# Designing a minibinder against a cupin domain protein

Our target is a cupin domain protein from Gammaproteobacteria.

Target sequence: MLDPKLRQVVSIRKDKLEPYNRYGDPIPGMSWMPLSGELHNGEFECFILRMDPGAESKPHEHVGFEEFLVMEGELIDCDDSTYRAGDYVRFLQGSKHTSRSPDGCTLLVILRGNNRTLGEMEMDEWSTPPLVRR

Starting binder sequence: MDEILKGLKKMLENAQQERAIVRAKRKAAKKSGDMEALKKYIQEAKDLRRLIDILSSLIRAEEAQQ

Modelled complex:
């Protein structure tokens, strides 16, 4: 017999998403819903990330590993690589990038370790491409 | 829809492989008495198990849409 206390059900409807404030002030056009909620120690997270049309991520470094699957829409990386629904992308430790979604997208994201926001002086050095898996 | 399912399965495969590696490291840390490493690998294995459960649930839901 299924014990409901041992089950968690989450819906990814847009009205369930919160402003994306994982690293401080919310980023315009970005919202999220944690799926691994009580993991909470900051070292491991799994979440849905929504980027509205025109949204851009802040330039950042992957201090740990980041993986995502594009669930809907398209994401364009800083080297103009385009990721579409079904594309799985893995960023290796130490990579730096920013991304944008002119038409909007929804991602399933797995983080092991926090990303670090890059300062203006650091922007001159970022260009490490992600490892893309299809 | 087929592309999403393929992506989820790849994420699951990677998580399963990583968990197997972590569990082997956990066993080695226990045998050697490295309590700091043991604590780390116990937590990592728990995190990966939860990820595997999440991915498995998403895969089942995706397959039910067919």
């Amino acid at each position: 017999m299924l014990d409901p206390k041992l089950r968690q059900v989450v819906s990814i409807r847009k009205d369930k998403l919160e402003p994306y404030n994982r690293y401080g002030d919310p980023i315009p056009g970005m919202s999220w819903m944690p799926l691994s909620g009580e993991l909470h120690n900051g070292e491991f997270e799994c979440f849905i990330l929504r980027m509205d049309p025109g949204a851009e991520s802040k330039p950042h470094e992957h201090v740990g590993f980041e993986e995502f699957l594009v669930m809907e829409g398209e994401l364009i990386d800083c080297d103009d690589s385009t990721y579409r629904a079904g594309d799985y992308v893995r960023f290796l430790q130490g990579s730096k990038h920013t991304s944008r979604s002119p038409d909007g997208c929804t991602l399933l994201v797995i983080l092991r370790g926090n990303n670090r926001t890059l300062g203006e002086m650091e922007m001159d050095e970022w260009s490490t491409p992600p490892l893309v898996r299809r | 829809m087929d592309e999403i399912l393929k992506g989820l399965k790849k994420m699951l495969e990677n998580a399963q492989q990583e968990r197997a590696i972590v569990r082997a490291k956990r066993k080695a840390a226990k045998k050697s008495g490295d309590m700091e490493a043991l604590k780390k690998y116990i937590q990592e294995a728990k995190d990966l198990r939860r990820l595997i459960d999440i991915l498995s649930s998403l895969i089942r839901a995706e397959e039910a849409q067919q």

Every structure and change in binding described here is a computational prediction, not an experimental observation.

## Along target Leu69 and Phe44

Let's begin with two replacements in the binder's first helix, Leu8His and Lys10Glu. The calculation disfavors the pair. In the starting design, Leu8 rests against target Leu69, and Lys10 lies along target Tyr88. The variant cannot be placed reliably, so we can only infer a reason: histidine may be too polar a partner for leucine, and glutamate offers the ring less hydrocarbon than lysine does. The starting sequence remains our working design.

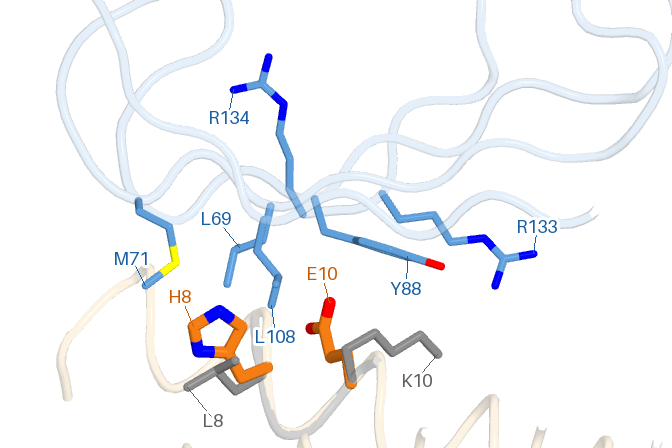
Leu8His and Lys10Glu are overlaid on the earlier pose near target Leu69 and Tyr88, with old side chains gray, new ones orange and target residues blue. Each close-up shows one of several predicted models, with close polar atoms joined by dashes; only those that persist from model to model count as bonds in the text.

The second trial combines Ile4Leu with Asp47Tyr, and it is predicted to bind more weakly. Binder Ile4 normally meets target Met71 and Ala85, while Asp47, on the second helix, leans on target Phe44. You might expect a tyrosine to pair well with that phenylalanine, but no dependable arrangement emerges. Its bulk could be the problem, as could the altered branching at position 4.

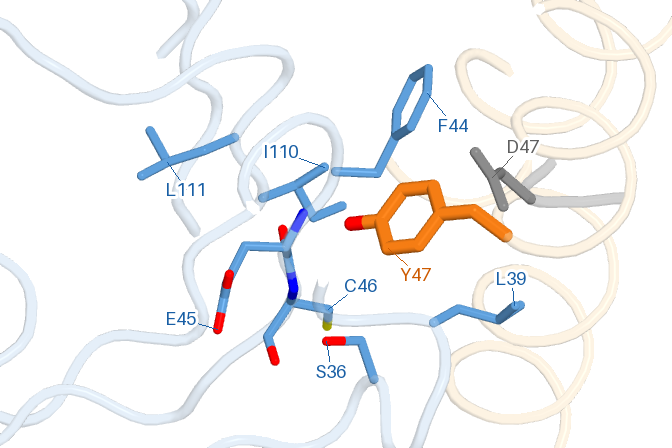
Asp47Tyr is shown beside target Ser36, Leu39 and Phe44.

Now take Ile4Met, Leu51Ala and Leu58Asp, which together are disfavored by the calculation. Binder Leu51 sits among target Phe44, Cys46 and Ile110, and Leu58 touches target Leu108. The new contacts are uncertain, but alanine would remove much of one hydrophobic side chain, and aspartate would put a charge in place of another. We cannot separate those effects from that of methionine beside target Met71.

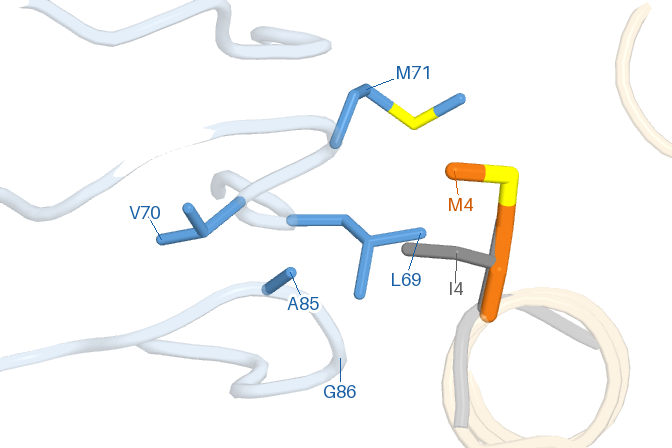
Ile4Met is superimposed on the earlier pose near target Met71 and Ala85.

With Ile4Pro, Gln43Met and Arg50Leu, the prediction is again weaker binding. Binder Gln43 only grazes target Asn41, and Arg50 skims target Ser36, Leu39 and His40. No convincing complex shows the nonpolar replacements gripping that loop any better. Proline, meanwhile, may lack the reach to cover target Met71 as isoleucine does.

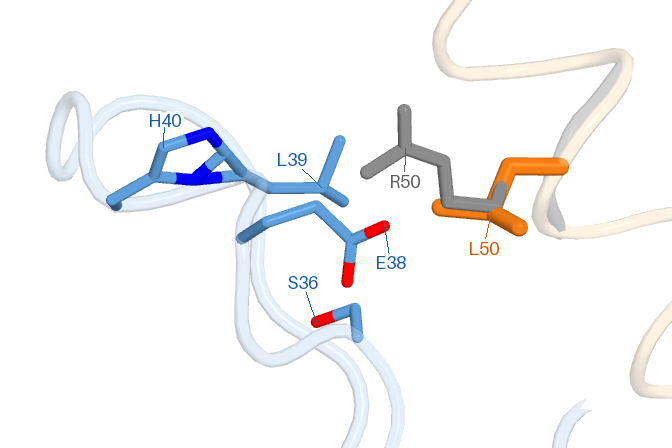
Arg50Leu is laid onto the earlier pose by target Ser36, Leu39 and His40.

The fifth trial brings Leu8Phe, Asp47Ala and Arg50Ala, and the calculation disfavors it. Here we enlarge the side chain facing target Leu69 and trim those facing target Phe44 and the Ser36 loop. Crowding on one helix and lost contact on the other are both plausible, although the binder's position is too uncertain to tell.

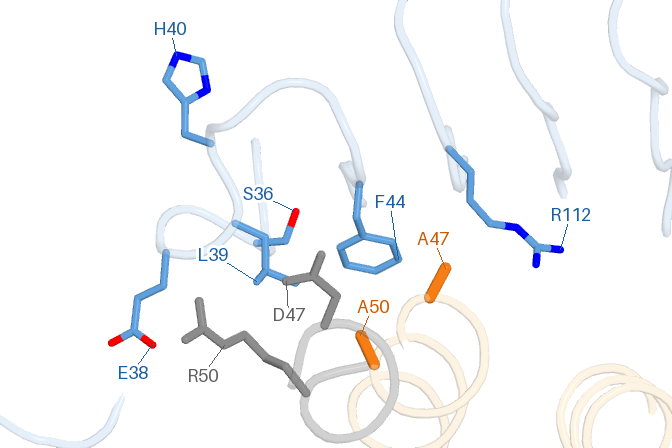
Arg50Ala and Asp47Ala appear with target Ser36, Leu39, His40 and Phe44.

## Around binder Met11

Next come Met11Ile, Glu18Thr and Leu51Val, a set predicted to bind more weakly. Look at where binder Met11 sits: among target Phe68, Leu69, Tyr88, Leu108 and Ile110. A flexible, unbranched chain may follow that surface better than isoleucine can. Threonine also cannot keep Glu18's salt bridge to target Arg112, and valine shortens the reach toward target Cys46. Without a trustworthy model of the variant, each remains a suspect.

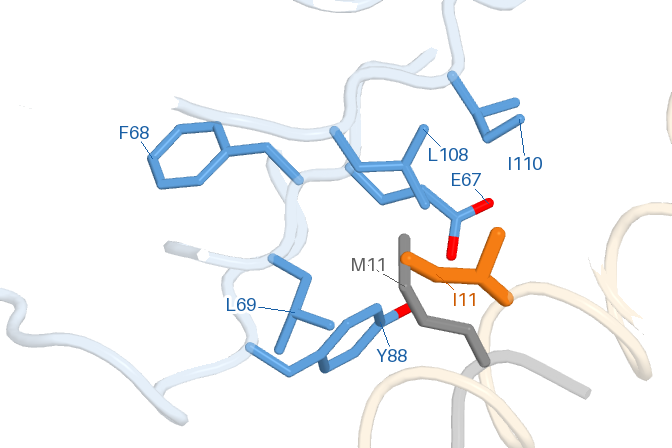
Met11Ile is shown among target Phe68, Leu69, Tyr88, Leu108 and Ile110.

What about Ile4Trp, Met11Tyr and Arg50Trp? This aromatic set is disfavored by the calculation, and no clear binding geometry emerges. Large, rigid rings now replace the side chains by target Met71, Tyr88 and Ser36. Rings can bury plenty of surface, but only where there is room, and that may be lacking here.

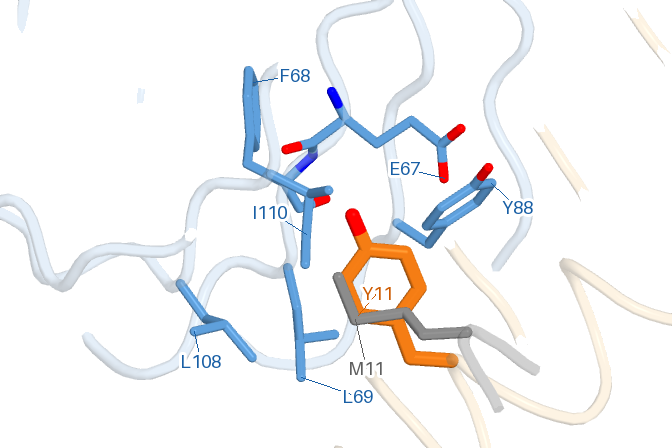
Met11Tyr is drawn with target Glu67, Phe68, Tyr88 and Ile110.

In the eighth trial, Glu3Arg, Gly7Ser and Met11Arg give weaker predicted binding. Binder Glu3 and Gly7 make only glancing contact around target Gly86, whereas Met11 has largely hydrophobic surroundings. We have no reliable new contacts, but burying arginine's charge there would probably be costly, and serine could crowd target Leu69. Our working design is still the starting sequence.

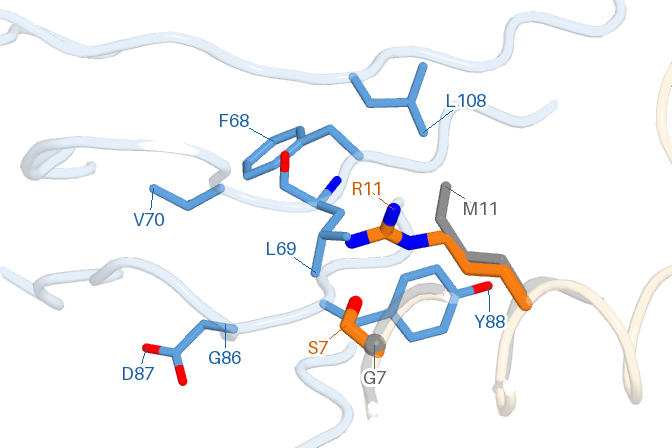
Met11Arg and Gly7Ser are overlaid on the earlier pose near target Leu69, Gly86 and Tyr88.

## Target Phe44 and the hydrophobic center

Now consider Glu18His, Glu44Asn and Leu51Ile. This variant is predicted to bind far more tightly, and it becomes the working design. Binder position 18 gives up its salt bridge to target Arg112, and the histidine settles against target Phe44 and Phe65. Binder Glu44 had no consistent partner, but Asn44 hydrogen-bonds to target Glu43 and also touches target Phe44. Ile51 keeps leucine's neighbors and adds target Glu45.

Notice that all the new side chains meet the same target phenylalanine. Removing negative charges near an acidic stretch of the target may help too, though no replacement can claim the credit alone. Elsewhere, binder Met11 and Asn14 pick up target Glu67, and Glu3 settles on target Gly86. Some packing is lost, between binder Ile4, Met11 and Asp47 and target Ala85, Leu69 and Phe44, respectively.

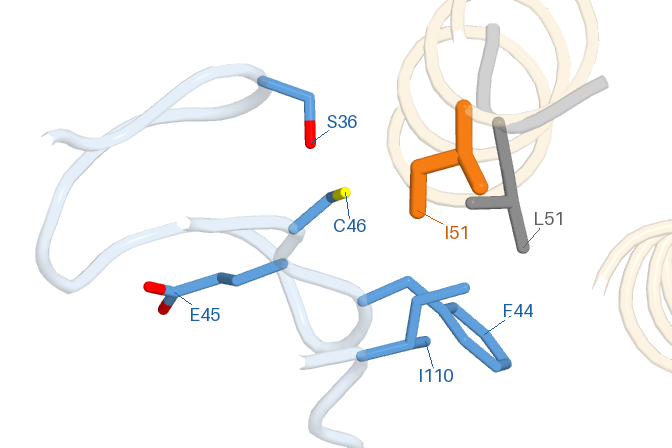
Leu51Ile is shown against target Phe44, Glu45, Cys46 and Ile110.

The tenth trial applies Ile4Met and Ile51Leu to this working design, and the calculation strongly disfavors it. Binder Ile4 was touching target Met71 and Gly86, and Ile51 was lying along the target strand from Phe44 to Cys46. Now the binder finds no dependable placement. Both replacements stay hydrophobic, which suggests that shape matters, perhaps isoleucine's branch next to the backbone, at one or both positions.

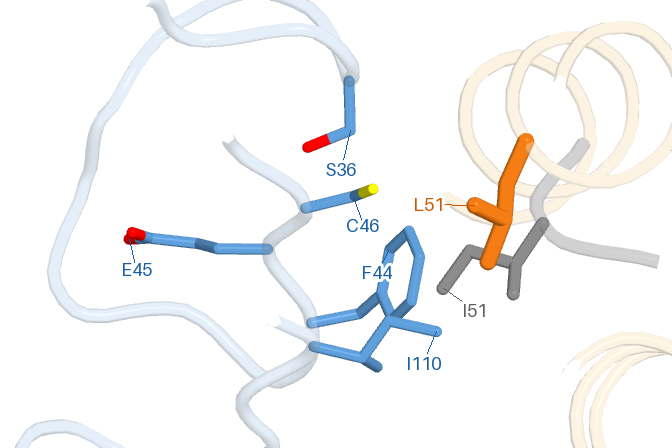
Ile51Leu appears beside target Phe44, Cys46 and Ile110.

Met11Phe with Leu48Ser is predicted to bind much more weakly. In the working design, Met11 fits between target Phe68, Tyr88 and their neighbors, while Leu48 helps cover target Phe44. The variant's contacts are unresolved. A stiff ring may fit poorly where methionine can bend, and a small polar serine may leave target Phe44 partly exposed.

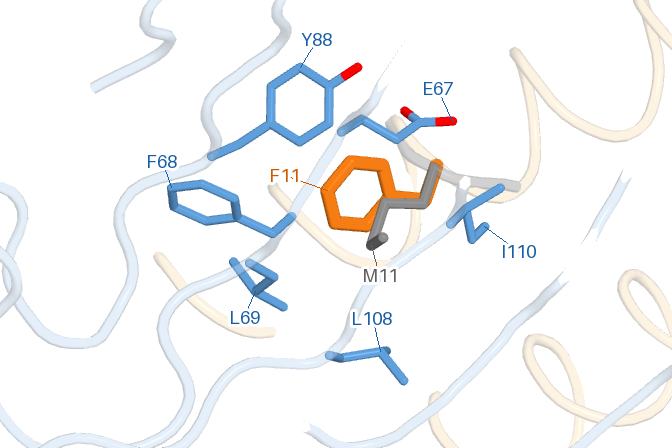
Met11Phe is superimposed on the earlier pose among target Phe68, Tyr88, Leu108 and Ile110.

Then we have Leu8Ile, Asp47Ser and Leu48Met, which the calculation disfavors by a wide margin. This time we can inspect the new contacts. Binder Ile8 only brushes target Leu69, where leucine was well seated. Ser47, like the aspartate before it, makes little contact, and Met48 still meets target Phe44. Binder Asn14, Val22 and Asn44 even gain some packing. The looser fit at position 8 may contribute, but the contacts do not fully explain so large a loss.

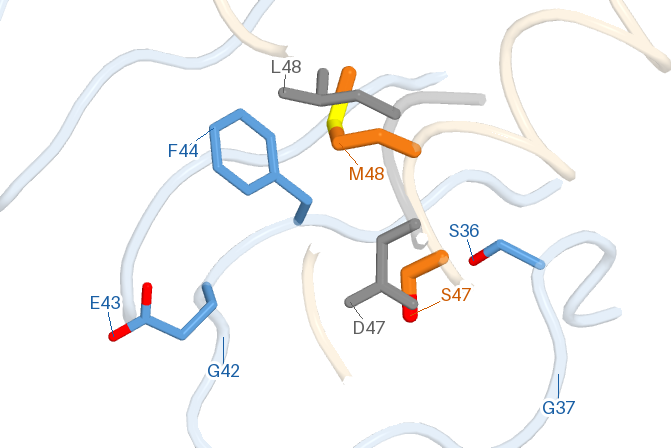
Asp47Ser and Leu48Met are drawn near target Ser36, Glu43 and Phe44.

## The rim and the residues just inside it

The thirteenth trial combines Val22Phe, Arg50Lys and Ile54Leu, and predicted binding weakens. Binder Phe22 presses against target Phe44, which valine hardly reached, and Leu54 keeps the contact with target Leu35. Lys50, however, only skims target Ser36, where arginine now rests in the working design. That loss, or leucine's different shape, may outweigh the added aromatic contact. We keep none of these replacements.

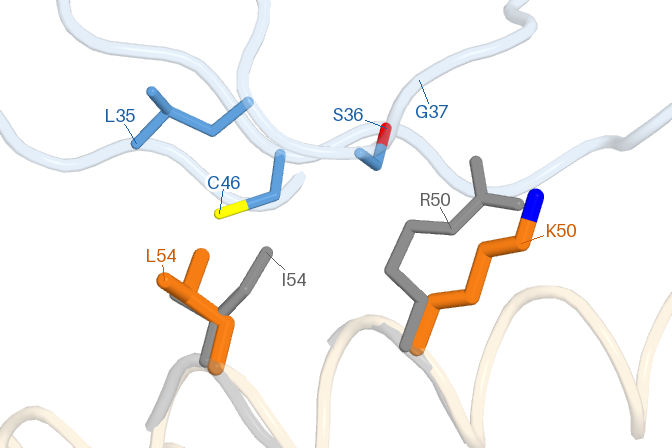
Ile54Leu and Arg50Lys are shown by target Leu35, Ser36 and Gly37.

Now take Glu3Pro, Lys10Leu and Gln43Gly. The calculation favors this set, so we carry all three forward. Binder Pro3 stays against target Gly86, near the start of a helix, where proline is often tolerated. Leu10 takes over lysine's contact with target Tyr88, plausibly giving the ring a better nonpolar partner. Gly43 comes just within reach of the target loop from His40 to Gly42, where glutamine had no lasting contact. Binder Asp47 also gains a hydrogen bond to target His40 and regains target Phe44, perhaps because glycine lets the loop approach.

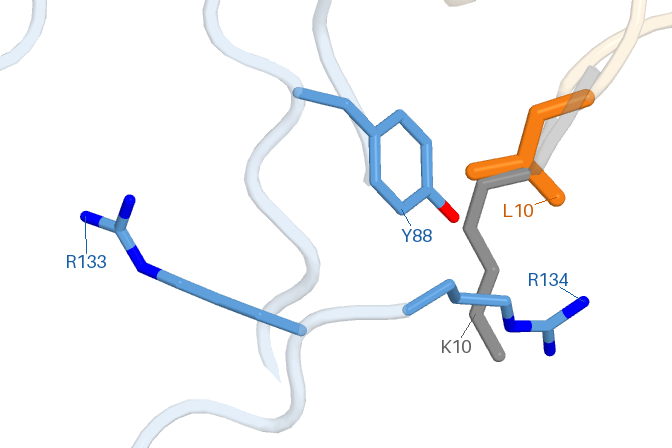
Lys10Leu appears with target Tyr88, Arg133 and Arg134.

Next are Lys46Met and Ile54Val, which are predicted to tighten binding and join the working design. Binder Lys46 was lying against target His40, yet Met46 has no steady partner. Val54 holds on to target Leu35 with a smaller side chain. The gains appear elsewhere, as binder Asp47 meets target Leu39 and binder Leu55 meets target Ile110. The second helix may be seating itself a little differently, though we cannot say which replacement allows it.

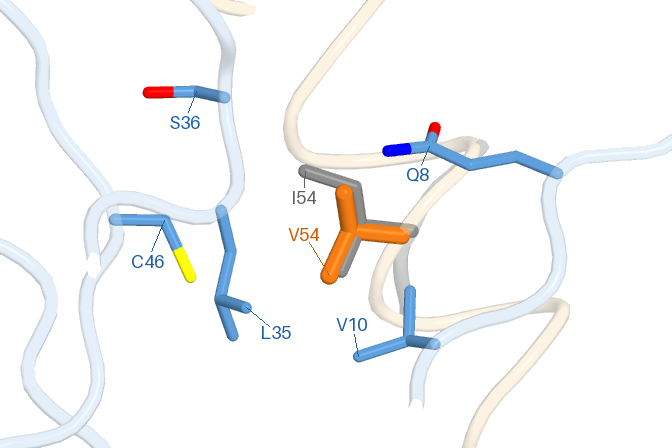
Ile54Val is drawn near target Val10, Leu35 and Cys46.

With Ile4Arg, Asn44Arg and Ile51Leu, the design is predicted to bind far more weakly, and no reliable complex emerges. Long, charged side chains replace binder Ile4 at target Met71 and binder Asn44 at target Phe44, where they may be hard to accommodate. Restoring Leu51 again accompanies a large loss. That hints at a preference for isoleucine against target Cys46 and Ile110, although the replacement is never tested alone.

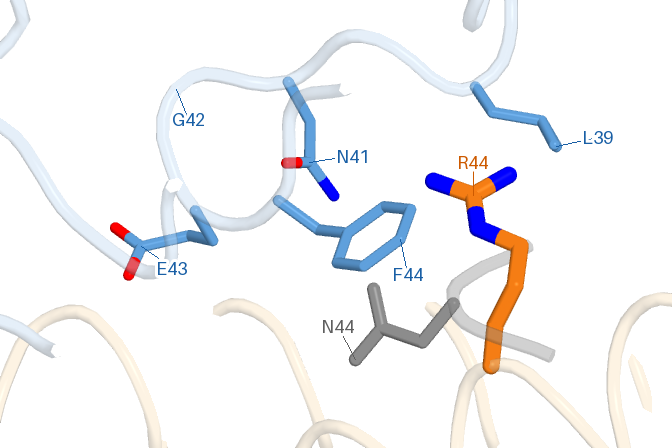
Binder Asn44Arg is shown beside target Asn41, Glu43 and Phe44.

## The whole interface

The best design overall is the one from the fifteenth trial, predicted to bind far more tightly than the start. It carries Glu3Pro, Lys10Leu, Glu18His, Gln43Gly, Glu44Asn, Lys46Met, Leu51Ile and Ile54Val.

Final binder sequence: MDPILKGLKLMLENAQQHRAIVRAKRKAAKKSGDMEALKKYIGNAMDLRRIIDVLSSLIRAEEAQQ

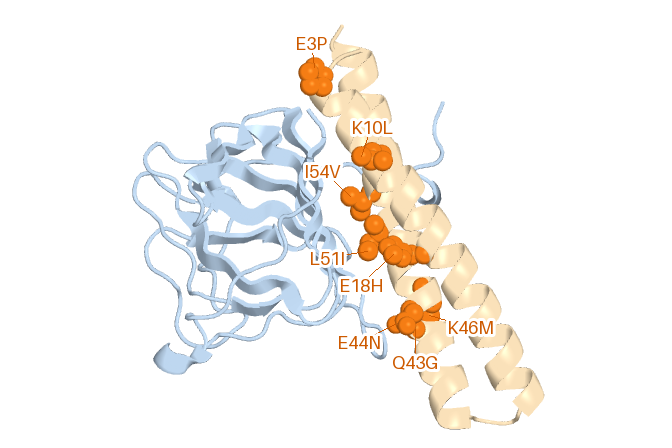
The final complex shows the target in pale blue and the binder in pale orange, with orange spheres marking side chains that differ from the start.

So what does this target want? The predictions favor a binder that surrounds target Phe44 with moderately sized, largely uncharged side chains: His18, Val22, Asn44, Leu48 and Ile51, the last also reaching target Cys46 and Ile110. They also favor a flexible methionine at binder position 11, among target Phe68, Tyr88, Leu108 and Ile110, with binder Asn14 hydrogen-bonding to target Glu67 and Tyr88.

Around that center, the favored design uses aliphatic contacts: Ile4 on target Met71, Leu8 on target Leu69, Leu10 on target Tyr88, Val54 on target Leu35, and Leu55 and Leu58 on target Ile110 and Leu108. Binder Asp47 and Arg50 keep their charges at the rim, by target Leu39 and Ser36.

The predictions disfavor combinations that put charges or bulky rings at binder positions 4 and 11, shrink positions 48 or 51, or alter the branching of Ile4, Leu8 or Ile51. Because the replacements always come in groups, these preferences are inferences, but they point toward matching the shape of this hydrophobic surface closely and avoiding extra bulk.